# Mutating a minibinder against odorant-binding protein 14

The target is odorant-binding protein 14 from the stink bug family, Pentatomidae. Its site comprises two largely helical stretches and their adjoining loops, with a mix of charged and nonpolar side chains.

Target sequence: MLYIQLLFAVGLLSAHLASSANIEDALAACGKTFGVDAGTALLNAKDPAFLEKNKCYLACVIEKRDGFKADGSIDKEKDKQLLQEEEKLTENLKKKYLKATDDCDGSAKADKCETAYEYIKCKETKVAGN

Starting minibinder, 91 residues: SEEQKDRLTLIAIMLEIILKVAKKLAEKAKDEEPKERAKMKARIAKAFYRASEKLKDKVEKGGFPPEEKQQLNQAIERLRQQVKQELAKMQ

In silico complex, binder last:
Amino acid sequence: MLYIQLLFAVGLLSAHLASSANIEDALAACGKTFGVDAGTALLNAKDPAFLEKNKCYLACVIEKRDGFKADGSIDKEKDKQLLQEEEKLTENLKKKYLKATDDCDGSAKADKCETAYEYIKCKETKVAGN
Amino acid sequence: SEEQKDRLTLIAIMLEIILKVAKKLAEKAKDEEPKERAKMKARIAKAFYRASEKLKDKVEKGGFPPEEKQQLNQAIERLRQQVKQELAKMQ
């Protein structure tokens, strides 16, 4: 539940750039590619089994929103920028998500799918209070 | 409380995103052949109905006061009608 915003915040600001999609565009496009509807993704974002099964879907959403650096690592500055600009988040939620972004490892793994999975799994755990 | 306020905020954001994705998928379906468009319409309707059912479950189990629970359930029902309206525009 709480991690739905983290998945979407990675790419939210990208809606204002020619090369970036807003969150609904990313969810629609990646959902078509991987057969994952947005409702299923939003409601199961905290489920470890869903994350592990859908690693490349996670990477697709992050990439559509320019959330990766050229070396395949997570662009944490982009993630933080998106979090800070989300007007609908409470200040308490922003603090929790920003801390998770700082604490979780975004370094490139074997591929973008693994990178996305490990990063989102970590942030889910941190924001959930464990 | 701040925790309940945070949960309400997240549910509201999810509802908005779900509606926006439905609109995007409906627009994309207009580029398909009639048979494929009908398949996409049915899939979108089924997917968002299932999502709204899961949201209702989360509202029931969320420990919300009765008045907030009622407001959230009404918002979910409005979402269902809005998605139906967007899918109807595909014709």

Every structure and outcome here is a computed prediction, untested by experiment. Each trial mutates the running best, initially the starting binder, and is compared with it.

## F48W

What happens when Phe48, in the binder's second helix, becomes tryptophan?

Prediction: Binding is expected to stay about the same, so the mutation is not kept. Phe48 only grazes target Gly39, and the larger ring finds no lasting partner as the binder shifts.

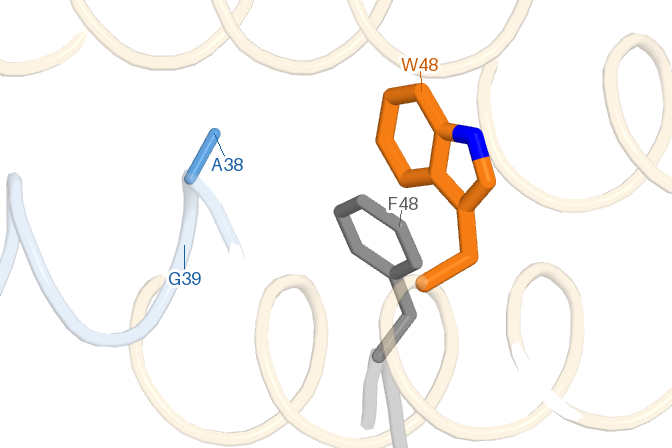
F48W near target Ala38 and Gly39, with the old side chain gray, the new one orange and target residues blue. Dashes in these pictures mark polar contacts in a single prediction; the text counts only contacts that most of the models share.

## E3M, E16P and K20R

How does the first helix take methionine, proline and arginine together?

Prediction: The set is expected to hurt and is dropped. Binder Glu3 and Glu16 form salt bridges with target Lys96 and Lys88, while binder Lys20 rests against target Glu24. The variant cannot be placed reliably. Lost charge pairs or a proline-disrupted helix could be responsible.

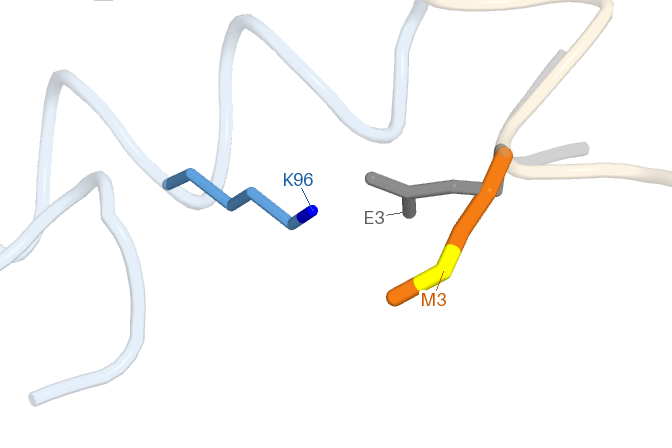
E3M near target Lys96, with the variant overlaid on the earlier pose.

## A47G

What if Ala47, in the second helix, loses its methyl group?

Prediction: The mutant is predicted to bind better and becomes the running best. The alanine sits against target Asp37, which glycine scarcely reaches. Extra room may let the helix settle, though the contacts alone do not explain the gain.

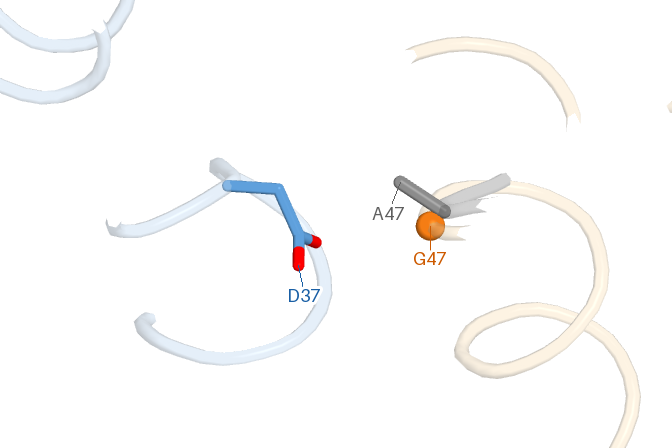
A47G beside target Asp37.

## D6E, K20W and A51S

Can the binder accommodate three larger side chains across its first two helices?

Prediction: The combination is computed to be strongly unfavorable and is discarded. Binder Asp6 hydrogen-bonds to target Thr90 and Asn92 and pairs with Lys96. Binder Lys20 and Ala51 meet target Glu24 and Gly39, respectively. No dependable arrangement emerges for the variant, and no single mutation can be blamed.

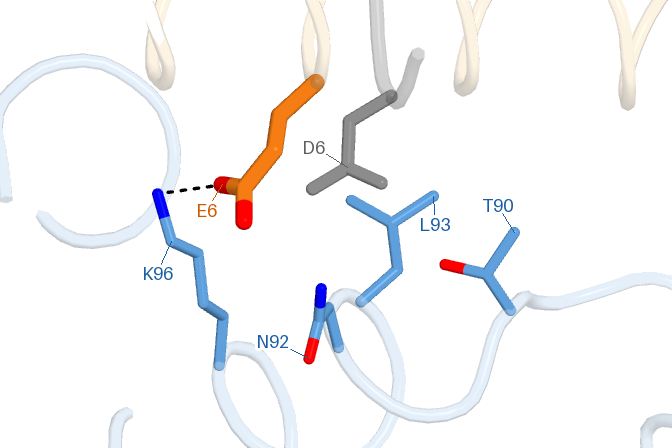
D6E among target Thr90, Asn92, Leu93 and Lys96.

## N73L

Does leucine in place of Asn73, in the third helix, matter?

Prediction: Little change in binding is expected, and Asn73 stays. The binder moves somewhat, but neither side chain keeps in touch with the target.

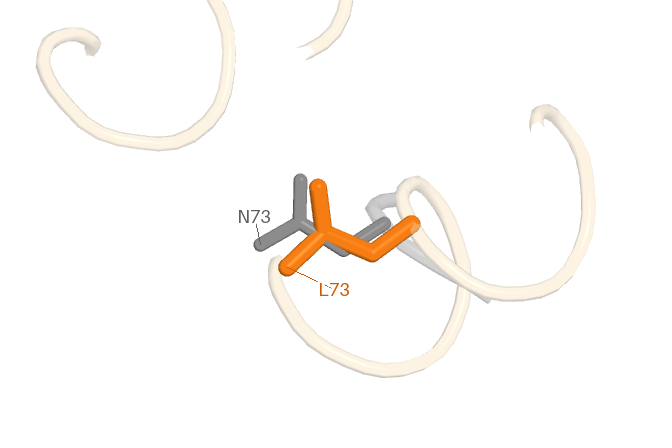
N73L, with no target residue close enough to draw.

## E16W and K54Y

What do aromatic rings do at binder positions 16 and 54?

Prediction: They are expected to hurt badly and are left behind. Glu16 has no stable partner in the current model, while Lys54 lies against target Leu43. The variant's placement is uncertain, perhaps because a bulky ring fits poorly.

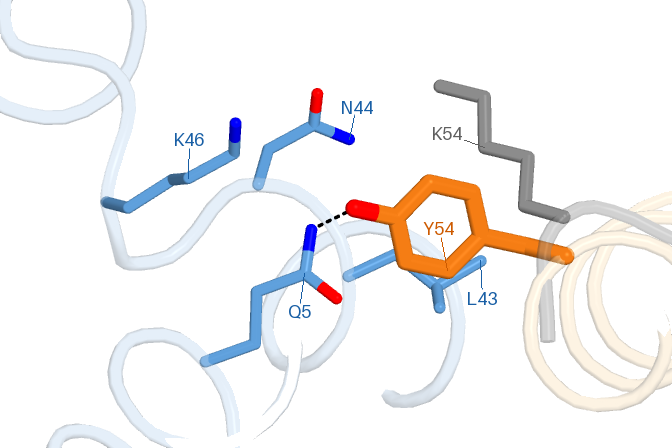
K54Y near target Leu43, Asn44 and Lys46.

## E2S, L10Y and A51V

How does the binder fare with serine at 2, tyrosine at 10 and valine at 51?

Prediction: It is predicted to bind far worse, so the running best stands. Binder Glu2, Leu10 and Ala51 contact target Asn92, Leu93 and Gly39, respectively. The ring or the branched valine may crowd the interface, but the new complex is too uncertain to tell.

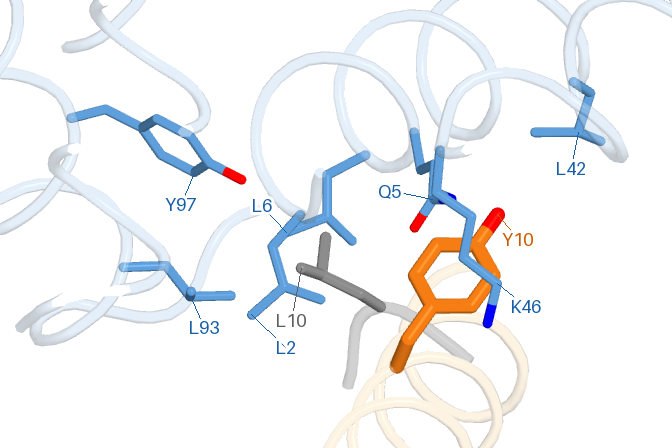
L10Y near target Leu42, Leu93 and Tyr97.

## I13L

What follows from swapping Ile13, in the first helix, for its isomer leucine?

Prediction: The swap is computed to be roughly neutral and is not adopted. Isoleucine brushes target Leu89, whereas leucine leans on target Lys88 in a shifted pose.

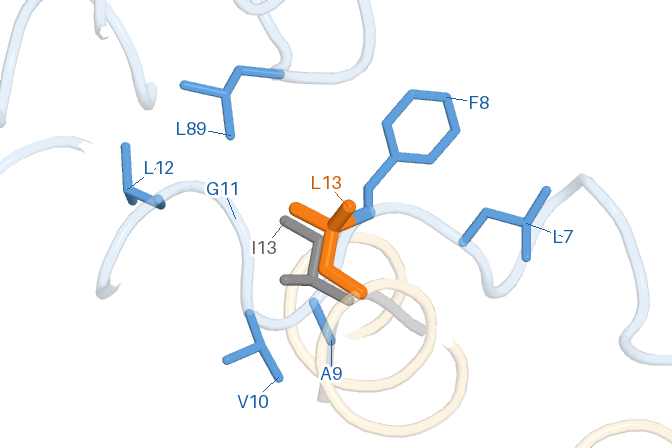
I13L near target Leu89 and the stretch from Leu7 to Leu12.

## T9A, I13L and M14I

What if that leucine comes with alanine at 9 and isoleucine at 14?

Prediction: Together they are expected to help, and all three carry forward. As the binder repositions, Ala9 gives up threonine's packing against target Thr90 and Leu93. Binder Leu13 meets the target's Glu86, Lys88 and its own Leu13. Ile14 keeps methionine's contact with target Leu42 and trades Leu43 for Leu6. Since I13L alone changes little, the gain seems to need at least one companion.

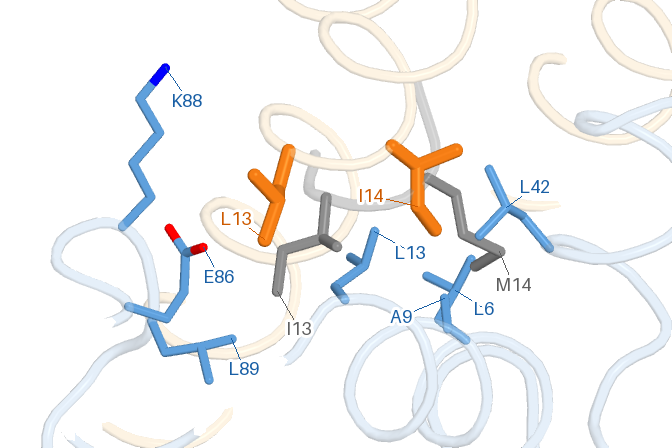
I13L and M14I among target Leu6, Leu13, Leu42, Glu86 and Lys88.

## E2R, I11F and E16L

What comes of a charge reversal and two nonpolar substitutions in the first helix?

Prediction: The effect is computed to be highly unfavorable, and none is retained. Binder Glu2 and Ile11 only skim target Asn92 and Leu6, but binder Glu16 again pairs with target Lys88. Leucine cannot form that salt bridge, one possible reason the variant finds no convincing position.

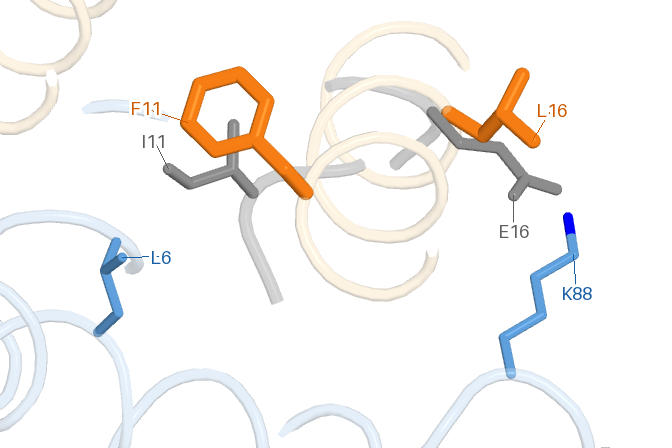
E16L and I11F near target Lys88 and Leu6, with the variant overlaid on the earlier pose.

## L13K and I14L

How do lysine and leucine serve at these neighboring first-helix positions?

Prediction: Much worse binding is predicted, and the pair is rejected. Binder Leu13 nestles against target Leu13, Glu86 and Lys88, and binder Ile14 against target Leu6 and Leu42. The mutant has no trustworthy pose. Its lysine might be repelled by Lys88, or its leucine might fit differently.

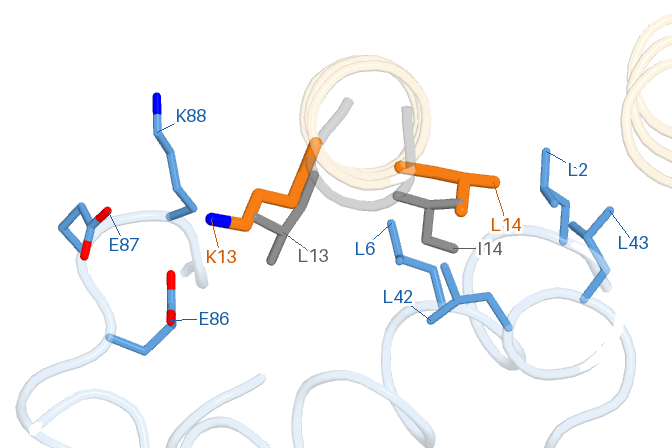
L13K and I14L near target Leu42, Leu43, Glu86 and Lys88.

## A51S

What does a hydroxyl at binder position 51 do on its own?

Prediction: It is expected to help and joins the running best. Serine keeps alanine's packing on target Gly39 and adds hydrogen bonds to target Asp37 and the Thr40 backbone, which plausibly explains the gain. The earlier loss with A51S therefore probably reflects its companion mutations or the different background.

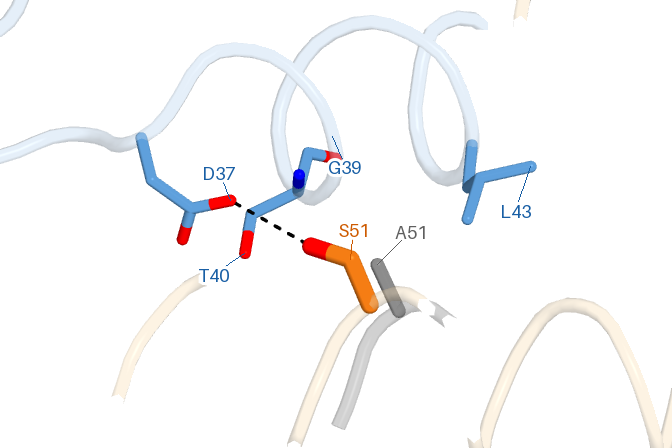
A51S beside target Asp37, Gly39 and Thr40.

## E16D

Does shortening the acid at binder position 16 make a difference?

Prediction: Computed binding is essentially unchanged, and Glu16 remains. Aspartate still touches target Lys88 but loses the salt bridge, suggesting that this bridge is dispensable here.

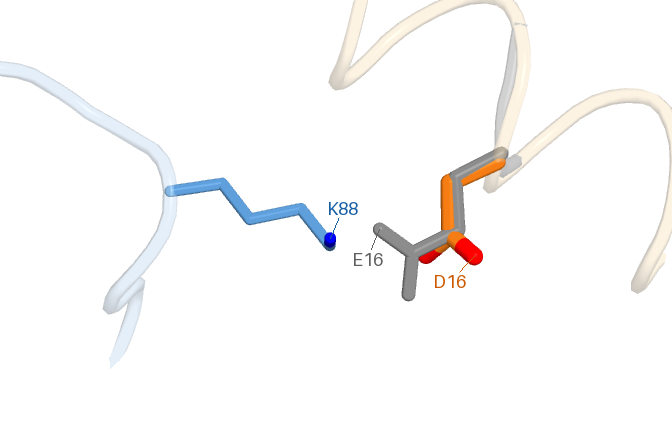
E16D beside target Lys88.

## I14L, V21E and L55H

What happens with leucine at 14, glutamate at 21 and histidine at 55?

Prediction: This binder is predicted to bind far worse and is set aside. Binder Ile14 and Leu55 cover the target's Leu42–Leu43 patch, and binder Val21 sits among target Glu24, Leu27, Ala28 and Ala38. The variant's position is unresolved. Burying an acid next to Glu24 is a plausible, unisolated cause.

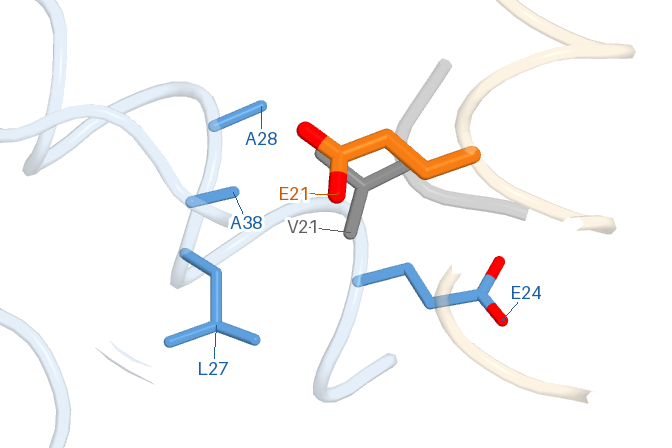
V21E among target Glu24, Leu27, Ala28 and Ala38.

## I17R, K20R and L25Q

How does the first helix respond to two arginines and a glutamine?

Prediction: The trio is expected to hurt greatly and goes no further. Arg17 retains isoleucine's contacts with target Ile23 and Leu42 and gains a salt bridge to Glu86, while Arg20 adds one to target Glu24. However, position 25 leaves target Ala28 as the binder shifts. Binder Val21 loses target Leu27 and Ala28, and binder Ile14 loses target Leu42, although binder Ile18 gains target Leu43. The new charge pairs apparently cannot offset the lost packing.

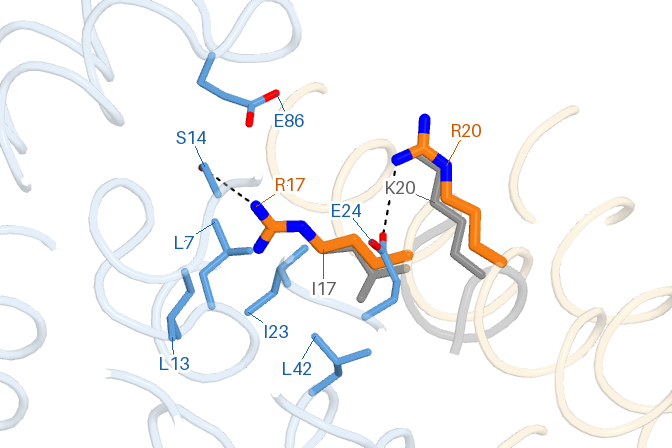
I17R and K20R near target Ile23, Glu24, Leu42 and Glu86.

## D6V

What if Asp6, early in the first helix, becomes valine?

Prediction: This single mutation is computed to be very unfavorable, so Asp6 stays. Aspartate hydrogen-bonds to target Thr90 and Asn92 and lies against Leu93. Valine's side chain cannot make those bonds, and the binder no longer has a clear placement, suggesting that Asp6 anchors this end.

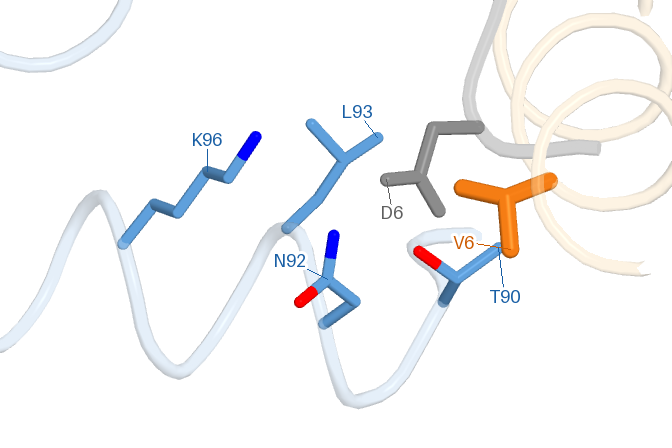
D6V near target Thr90, Asn92, Leu93 and Lys96, with the variant overlaid on the earlier pose.

## L10M and K54M

What does methionine bring to binder positions 10 and 54?

Prediction: Better binding is predicted, and both enter the running best. The pose shifts, and leucine's packing on target Leu93 gives way to light contact with Leu89, Leu93 and Tyr97. Met54 stays against target Leu43 but loses lysine's hydrogen bond to Asn44. Flexible nonpolar chains may suit these surfaces, though neither mutation is tested alone.

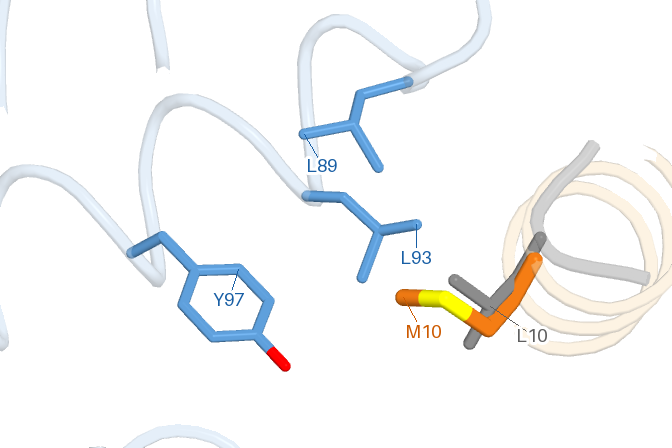
L10M near target Leu89, Leu93 and Tyr97, with the old binder overlaid on the new pose.

## E3Q, I17S and A75M

What results from one mutation near the binder's start, one mid-helix and one in the third helix?

Prediction: They are expected to hurt severely and are not kept. Binder positions 3 and 75 lack lasting target contacts before and after. Ile17 packs against target Ile23 and Leu42, whereas serine merely grazes Glu24 and Leu42 in a displaced pose. That lost nonpolar bulk is the likeliest cause.

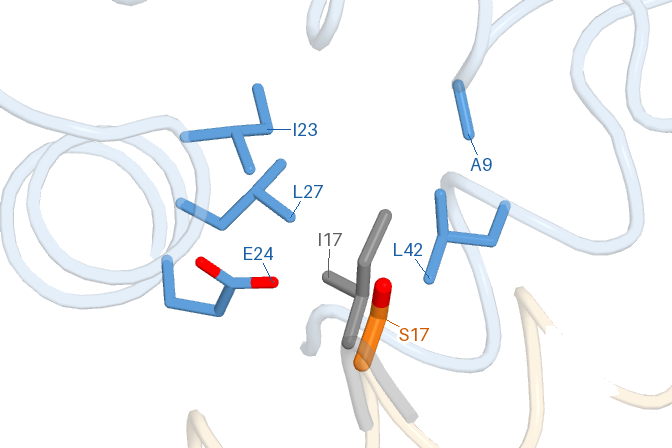
I17S near target Ile23, Glu24 and Leu42.

## E16D, K28I and K58R

How does the shorter acid fare alongside isoleucine at 28 and arginine at 58?

Prediction: The combination is computed to be favorable and becomes the running best. Asp16 again touches target Lys88 without a salt bridge. Ile28, replacing a lysine with no regular partner, packs against target Lys32, as binder Met40 now does. Arg58 preserves lysine's contact with target Leu43 and adds a hydrogen bond to its backbone. E16D is neutral alone in an earlier background, so the other two more likely supply the gain.

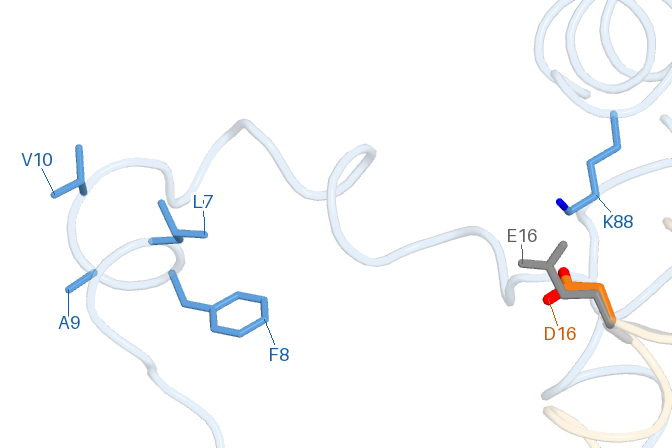
E16D near target Lys88 and the stretch from Leu7 to Val10.

## What the target wants from a binder

The overall best carries T9A, L10M, I13L, M14I, E16D, K28I, A47G, A51S, K54M and K58R. It is predicted to bind far better than the start, with a confidently modelled interface.

Final sequence: SEEQKDRLAMIALILDIILKVAKKLAEIAKDEEPKERAKMKARIAKGFYRSSEMLKDRVEKGGFPPEEKQQLNQAIERLRQQVKQELAKMQ

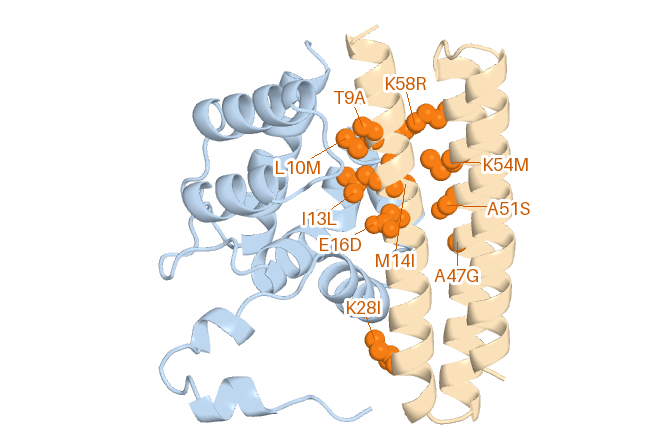
The final complex, with the target pale blue, the binder pale orange and side chains that differ from the start as orange spheres.

The predictions favor a nonpolar core. Binder Ile14, Ile17 and Val21 cover target Ile23, Leu27, Ala28, Ala38, Leu42 and Leu43, while binder Met54, Leu55 and Arg58 gather around that same Leu43. Binder Leu13 and Ile28 extend the packing to target Lys88 and Lys32.

They also favor well-placed polar groups. Binder Asp6 hydrogen-bonds to target Thr90 and Asn92, binder Arg58 reaches the target's backbone, and binder Lys24 and Glu32 pair with target Asp25 and Lys32. Near target Asp37 and Gly39, small residues are preferred: glycine at 47 and serine at 51, although the final model retains only the serine's packing.

The clearest thing to avoid is valine at binder position 6. Charged or polar replacements at 13, 17 and 21, and aromatic rings at 10, 16, 20 and 54, also accompany large predicted losses, though always alongside other mutations.